Fitting an antibody Fv to a DUF7480 domain-containing protein from Winslowiella

The chemical problem at this site is a mixed surface: strands bearing mostly nonpolar side chains lie beside a loop rich in polar and basic ones. A binder has to cover the greasy part while compensating any polar groups it takes out of water.

The target, which may be a single domain of the protein, was: MMKSSILLLLVFILAGCESADPRPKIFPANVFTLNDHVCVLVPAAEGEFLLSVEINGTGSEERLRKVFIHNKPIYLSSQRCVPLFGYQFESGRAYGVSVQAVTQENQQNNTAGRIYTVSFSLWKDQSNKLQVAIQ

The starting Fv was: VH: QVQLQQSGAEVKKPGSSVKVSCKASGGSFGLYVISWVRQAPGQGLEWMGGIVIITKTPNYAQKFQGRVTITADESTSTAYMELSSLRSEDTAVYYCAQLDLETDFFEYWGKGTLVTVSS VL: SYVLTQPPSASGTPGQRVAISCSGSNSDVDLDDVHWYQQLPGAAPKLLIYSNNKRPSGVPDRFSGSNSGTSASLAISRLQSEDEADYYCAALDSKPDETVFGGGTKVTVL

Structure prediction before any mutation:
């Protein structure tokens, strides 16, 4: 009985170390409507800049994938919408948005950055105003 | 048009705290950022921090981290800035300013609140 | 941390052109969007120019802005006595994610 309890504790310690996955950590993003525009907010850490933006809609032919390698950095802010580069959202569809962010320290040290994601649906209410629902 | 109405002037002793209010009217308060900018007598503008109203997420200038608290009450369309451990160099006019989430410039400004810190 | 540098003062006579520079602390790095605020004596700041060169409604066309990459400039053409004010440039400091103001330029109309 005691030997089995010690082995279980060692397994839990090792499983805790596996939570330090070298892949980018995934965080939720927030989404809102602002004057009939879609706004995505991310809780950006200091010095995070945009590596990529992806937008996929159900049944939409238009998909966005922009990757920012060798470009002047576009820094992210927790106080401003993520740039979506003129992507045209349509009411009545569901969307997924994925924002990959890195710092200069991440790039210099070859360490993982962050991915911010949100899934949502859009519709027009009775006043013809754009509304958003997460999930 | 958005209007920002600030609380009145205050006189405070060193070591105390001050809480300045900023009430917004004429817009959708929950969709904006309220920022606080101060100006000491004869000096320039200094950004202190801001709050995203809908997420209630504050962001503070590093200089004020630990002394400033920015909050918002959506039901009254009012933002607050509290500065603690006041010193004489905190004597300034404190402005609130509003921007939306798609911009990085201050479109609307309050008239300012003079805070005087003296013994 | 990032610093925006402005001349402390500028002057001109009515009808002249006055220009105010705004440069970042690292002149080898391009500036992001620069905004300009006018502060009349005893008043709150007012948005004058946004996103380098755009005027809000109600701002006269004698105010103009530019950004050459490493330096931004505000120009006041046909200078008038009511233009006597303090002028501040502003930009984001992306590393600590803070708004930074220049030190301000007092414009005097002689």
């Amino acid at each position: 009985m005691m030997k089995s309890s010690i082995l279980l504790l060692l397994v839990f310690i090792l499983a805790g170390c596996e939570s330090a996955d070298p892949r980018p950590k995934i965080f939720p993003a927030n989404v809102f409507t602002l004057n009939d525009h879609v706004c995505v907010l991310v809780p950006a850490a200091e010095g995070e800049f945009l590596l990529s933006v992806e937008i996929n809609g159900t049944g939409s032919e238009e998909r966005l994938r922009k990757v920012f390698i060798h470009n002047k950095p576009i820094y992210l802010s927790s106080q401003r919408c993520v740039p979506l580069f003129g992507y045209q959202f349509e009411s009545g569809r569901a969307y997924g948005v994925s924002v990959q962010a890195v710092t200069q320290e991440n790039q210099q040290n070859n360490t993982a950055g962050r991915i911010y994601t949100v899934s949502f649906s859009l519709w027009k209410d009775q006043s013809n105003k754009l509304q958003v629902a997460i999930q | 048009q958005v209007q920002l109405q600030q609380s009145g002037a205050e006189v405070k002793k060193p070591g105390s705290s001050v809480k300045v209010s900023c009430k917004a009217s004429g817009g959708s308060f929950g969709l904006y950022v309220i920022s606080w900018v101060r100006q000491a007598p004869g000096q320039g503008l200094e950004w202190m921090g801001g709050i995203v109203i809908i997420t209630k997420t504050p962001n503070y200038a590093q200089k004020f981290q630990g002394r400033v608290t920015i909050t918002a009450d959506e039901s009254t369309s009012t933002a607050y800035m509290e500065l603690s451990s006041l010193r004489s160099e905190d004597t300034a006019v404190y402005y609130c300013a509003q921007l939306d989430l798609e911009t990085d410039f201050f479109e609307y400004w309050g008239k300012g609140t003079l805070v005087t810190v003296s013994s | 941390s990032y610093v925006l540098t402005q001349p402390p003062s500028a002057s001109g006579t009515p009808g002249q052109r006055v220009a105010i520079s705004c440069s970042g602390s690292n002149s080898d790095v391009d500036l992001d969007d620069v905004h300009w605020y006018q502060q009349l004596p005893g008043a709150a700041p007012k948005l004058l120019i946004y996103s380098n060169n755009k005027r809000p409604s109600g701002v006269p066309d004698r105010f103009s802005g530019s950004n050459s990459g490493t330096s931004a400039s505000l120009a006041i053409s046909r200078l008038q006595s009511e233009d006597e004010a303090d002028y501040y440039c502003a930009a984001l400091d992306s590393k600590p994610d803070e708004t930074v103001f220049g030190g301000g330029t007092k414009v005097t109309v002689l």

All structures and binding outcomes here were computed, not measured. Numbering runs sequentially along each chain. Binder residues are marked VH or VL, and each variant was built on, and compared with, the best design so far, called the incumbent.

1. VL D30Y replaced a CDR-L1 aspartate that only grazed target K72. In simulations of the complex, the variant bound about as favorably as the starting design, which remained the incumbent. Tyrosine also just brushed that lysine, so the position was probably too peripheral for either a charge or a ring to matter.

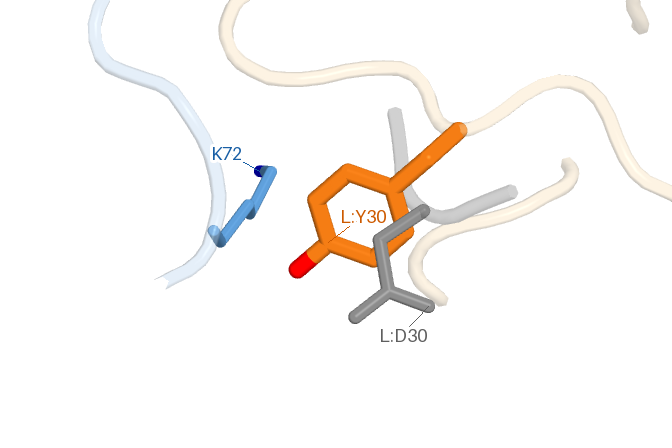
VL D30Y beside target K72, with the old side chain in gray, the new one in orange and target residues in blue. Here and below, any dashes link polar atoms that lie close in one sampled model; the text goes by what most predictions agree on, which may be fewer bonds.

2. VH T55L changed a CDR-H2 threonine in faint contact with target N30, F32 and L41. With leucine in place, predicted binding stayed level, and threonine was kept. Leucine settled against target N30 and L41, while VH L101 reached target Q79 and VH D104 formed a salt bridge with target R80. The contacts did not explain why these additions brought no benefit.

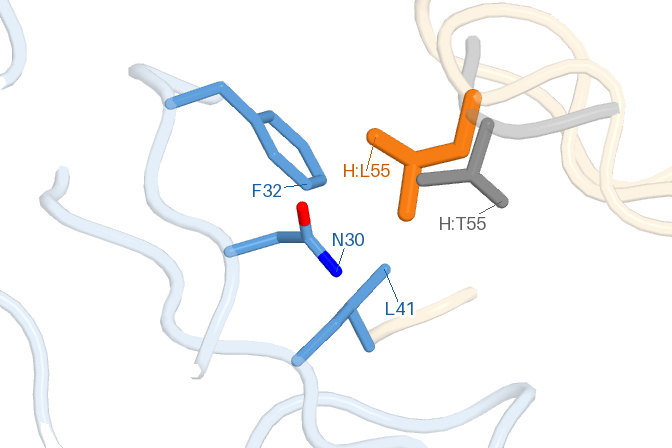
VH T55L with target N30, F32 and L41.

3. VH G50F put a ring on a CDR-H2 glycine that lightly touched target Q79. Computed affinity declined steeply, and the replacement was dropped. No reliable binding pose emerged. Glycine has no side chain, and the likely explanation was a lack of room for one this large.

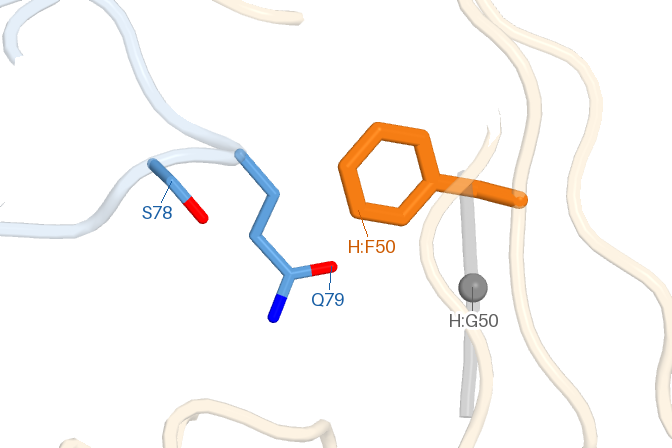
VH G50F with target S78 and Q79.

4. VL P96L replaced a CDR-L3 proline at the fringe of target E46. Predicted binding moved upward, and this variant became the incumbent. Leucine made no more of that glutamate than proline had, but contacts appeared elsewhere: VL K95 lay against target Y75, VL D97 formed a salt bridge with target R80, and the VH G50 backbone hydrogen-bonded to target Q79. Proline restricts backbone geometry, so removing it may have let the loop position its neighbors better.

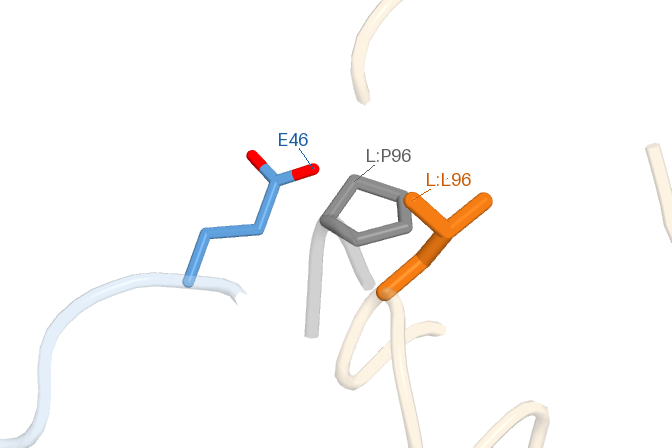
VL P96L near target E46.

5. VH L101K altered a CDR-H3 leucine that rested on target C39 and L41 and shared a backbone-to-backbone hydrogen bond with target C81. Predicted affinity was severely compromised, so leucine stayed. The variant had no dependable pose. Lysine presumably brought a charge onto a nonpolar patch that could not repay the cost of stripping away its water.

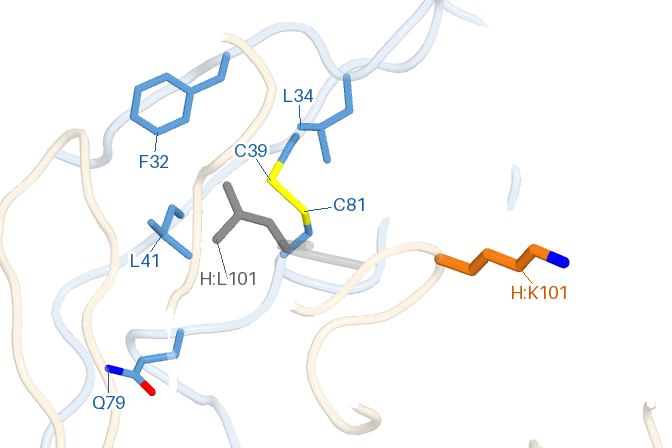
VH L101K overlaid on the incumbent's pose, with target F32, L34, C39, L41, Q79 and C81.

6. VH L101I exchanged the same leucine, with its side-chain and backbone contacts, for an isomer. In the modeled complex, the variant bound far less favorably than the incumbent and was discarded. Isoleucine lay against target L41 and C81, but the packing with target C39 and the backbone hydrogen bond were gone. Hydrophobicity alone was apparently insufficient: isoleucine branches closer to the main chain, which may have spoiled the fit.

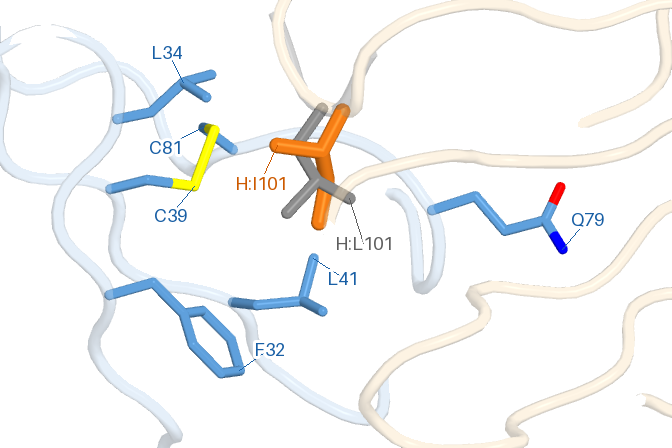
VH L101I with target F32, L34, C39, L41, Q79 and C81.

7. VH L101E placed an acid where that leucine met target C39, L41 and C81. With glutamate there, predicted binding fell sharply, and leucine was again retained. No trustworthy pose was found. Together, the variants at this position suggested a need for both an uncharged side chain and leucine's particular shape.

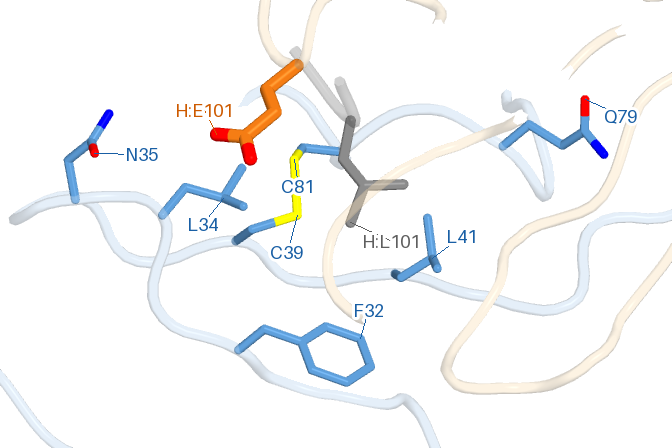
VH L101E overlaid on the incumbent's pose, with target residues including L34, C39, L41 and C81.

8. VH E102R reversed the charge of the next CDR-H3 residue, which leaned on target L34. Computed affinity showed no real departure from the incumbent, so glutamate stayed. Arginine leaned on the same leucine, and the VH G50 hydrogen bond to target Q79 disappeared. The sign of the charge seemed unimportant, perhaps because both residues touched the target through their carbon stems.

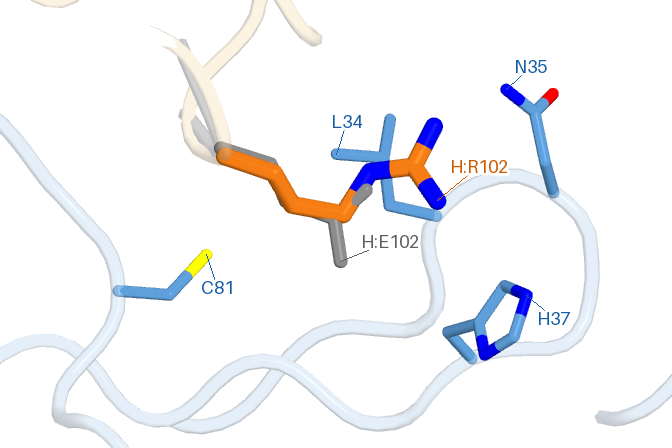
VH E102R with target L34, N35, H37 and C81.

9. VH G50Y replaced the glycine whose backbone, in the incumbent, hydrogen-bonded to target Q79. Predicted binding went steeply downward, and glycine was kept. As with phenylalanine, the complex could not be modeled with confidence. Crowding would explain both results, although smaller side chains were not tried.

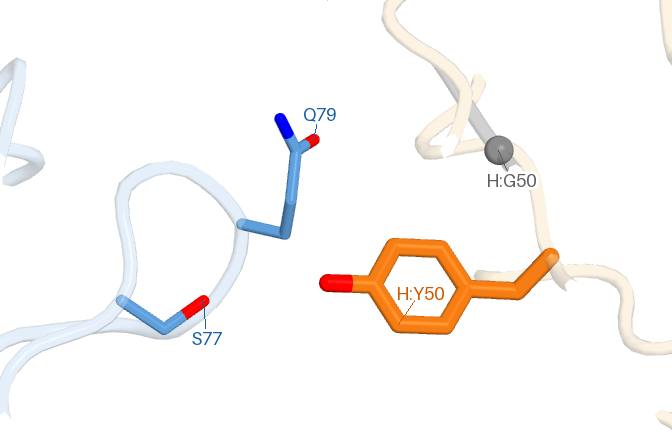
VH G50Y with target S77 and Q79.

10. VH E102F swapped the glutamate resting on target L34 for an aromatic residue. Predicted affinity improved, and the variant took over as incumbent, carrying VL P96L with it. The ring kept its contact with target L34 and spread across target H37, C39 and C81. This broader, largely nonpolar contact probably supplied what neither charged residue could. The gain came despite losing the VH G50 hydrogen bond, which therefore looked dispensable.

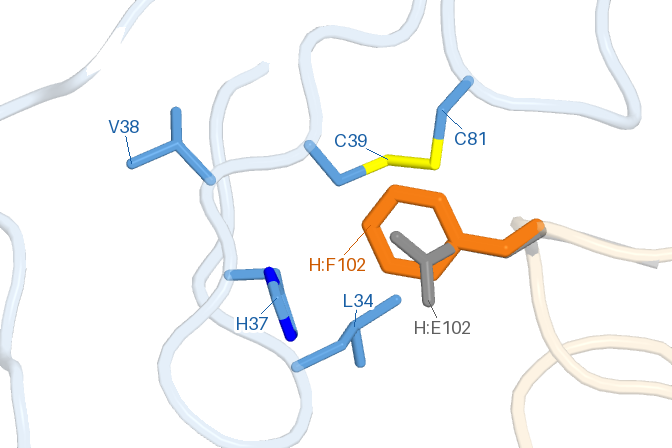
VH E102F with target L34, H37, V38, C39 and C81.

11. VH I51V shortened a CDR-H2 isoleucine that scarcely reached target Q79. In simulations, the variant bound about as well as the incumbent and was not adopted. Valine made the same marginal contact, suggesting that the missing carbon had contributed little.

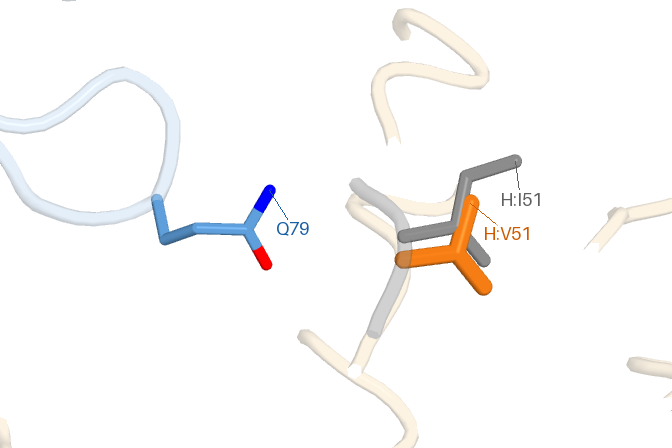
VH I51V near target Q79.

12. VH F102S removed the ring covering target L34, H37, C39 and C81. With serine in place, predicted binding fell, so phenylalanine stayed. Serine only skimmed target L34 and C81. This supported the idea that nonpolar coverage, beyond simply removing a charge, accounted for phenylalanine's advantage.

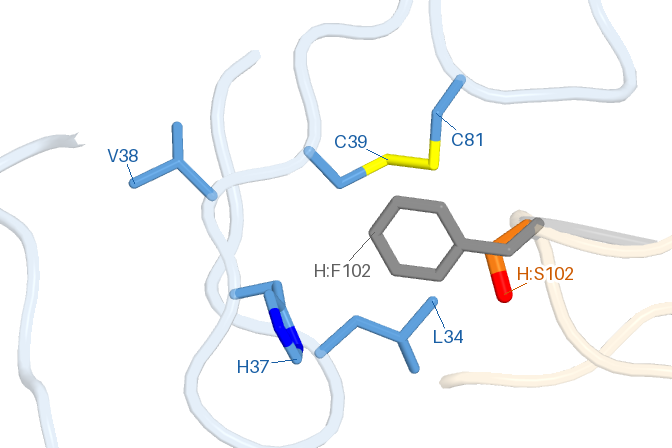
VH F102S with target L34, H37, V38, C39 and C81.

13. VL L92W enlarged a CDR-L3 leucine lying against target R80. Computed affinity showed a large decline, and the replacement was rejected. Tryptophan touched target Y75, L76 and S77 as well as R80. VH D104 also reached target R80, and VL D97 hydrogen-bonded to the backbone of target S78. However, VL K95 left target Y75, and VL D97 lost its salt bridge with target R80. The bulky ring may have disrupted the very loop contacts that had appeared with VL P96L.

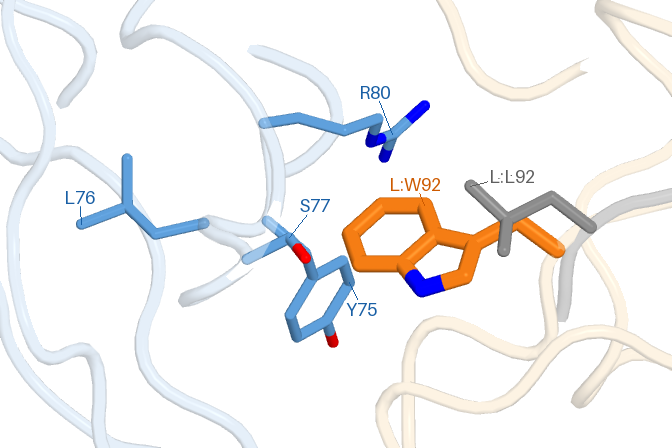
VL L92W with target Y75, L76, S77 and R80.

14. VH Y32N changed a CDR-H1 tyrosine with no consistent target contact. Predicted binding moved in neither direction, and tyrosine was retained. Asparagine made no lasting contact either, so there was probably little to gain or lose.

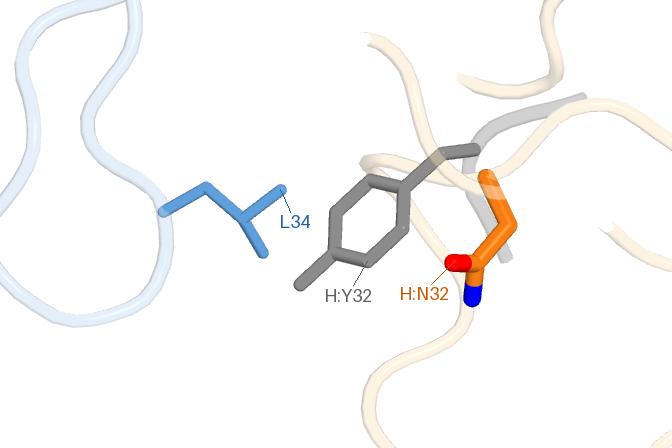
VH Y32N near target L34.

15. VH L99R replaced a CDR-H3 leucine that likewise had no persistent contact with the target. Predicted affinity improved, making this variant the incumbent. Arginine hydrogen-bonded to the backbone of target Q79 and lay against target R80, despite their shared positive charge. Arginines can pack together, and the nearby acid VL D97 may have softened the repulsion. The new hydrogen bond and packing apparently outweighed the electrostatic cost.

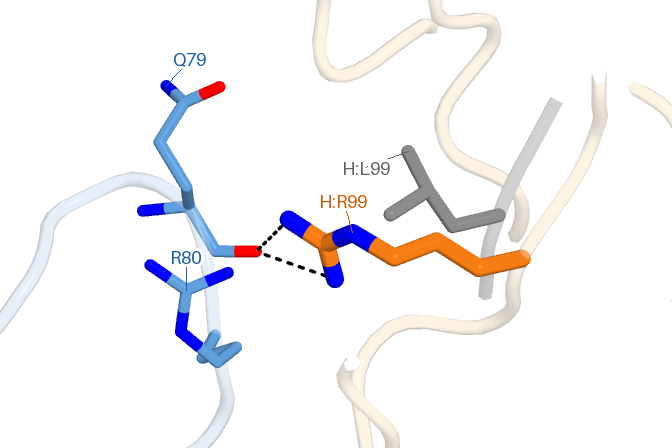
VH L99R with target Q79 and R80.

The best design overall combined VL P96L, VH E102F and VH L99R. It had a confidently modeled interface and was predicted to bind far better than the starting Fv.

Its sequence was: VH: QVQLQQSGAEVKKPGSSVKVSCKASGGSFGLYVISWVRQAPGQGLEWMGGIVIITKTPNYAQKFQGRVTITADESTSTAYMELSSLRSEDTAVYYCAQRDLFTDFFEYWGKGTLVTVSS VL: SYVLTQPPSASGTPGQRVAISCSGSNSDVDLDDVHWYQQLPGAAPKLLIYSNNKRPSGVPDRFSGSNSGTSASLAISRLQSEDEADYYCAALDSKLDETVFGGGTKVTVL

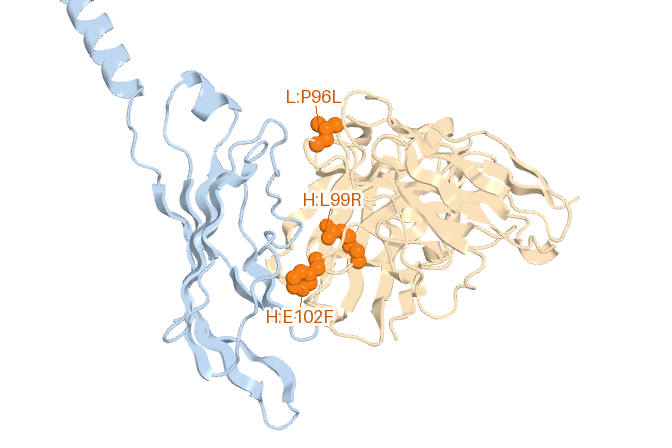
The final complex, with the target in pale blue, the binder in pale orange and side chains that differ from the start as orange spheres.

For the target's strands, the predictions favored nonpolar side chains of the appropriate shape in CDR-H3. VH L101 fitted target C39 and L41 while bonding to the backbone of target C81, and VH F102 covered target L34, H37, V38, C39 and C81. VH L31 and I54 added contacts with target L34 and F32, respectively.

For the target's polar loop, they favored the long hydrogen-bond donor VH R99, which reached the backbone of target Q79. They also favored leucine over proline at VL 96, with VL K95 against target Y75 and the acidic VL D97 engaging target S77 and R80.

Replacements at the margins made little predicted difference. The things to avoid, by these predictions, were aromatic bulk at VH 50, tryptophan at VL 92, a charge or isoleucine's early branch at VH 101, and a small polar side chain at VH 102.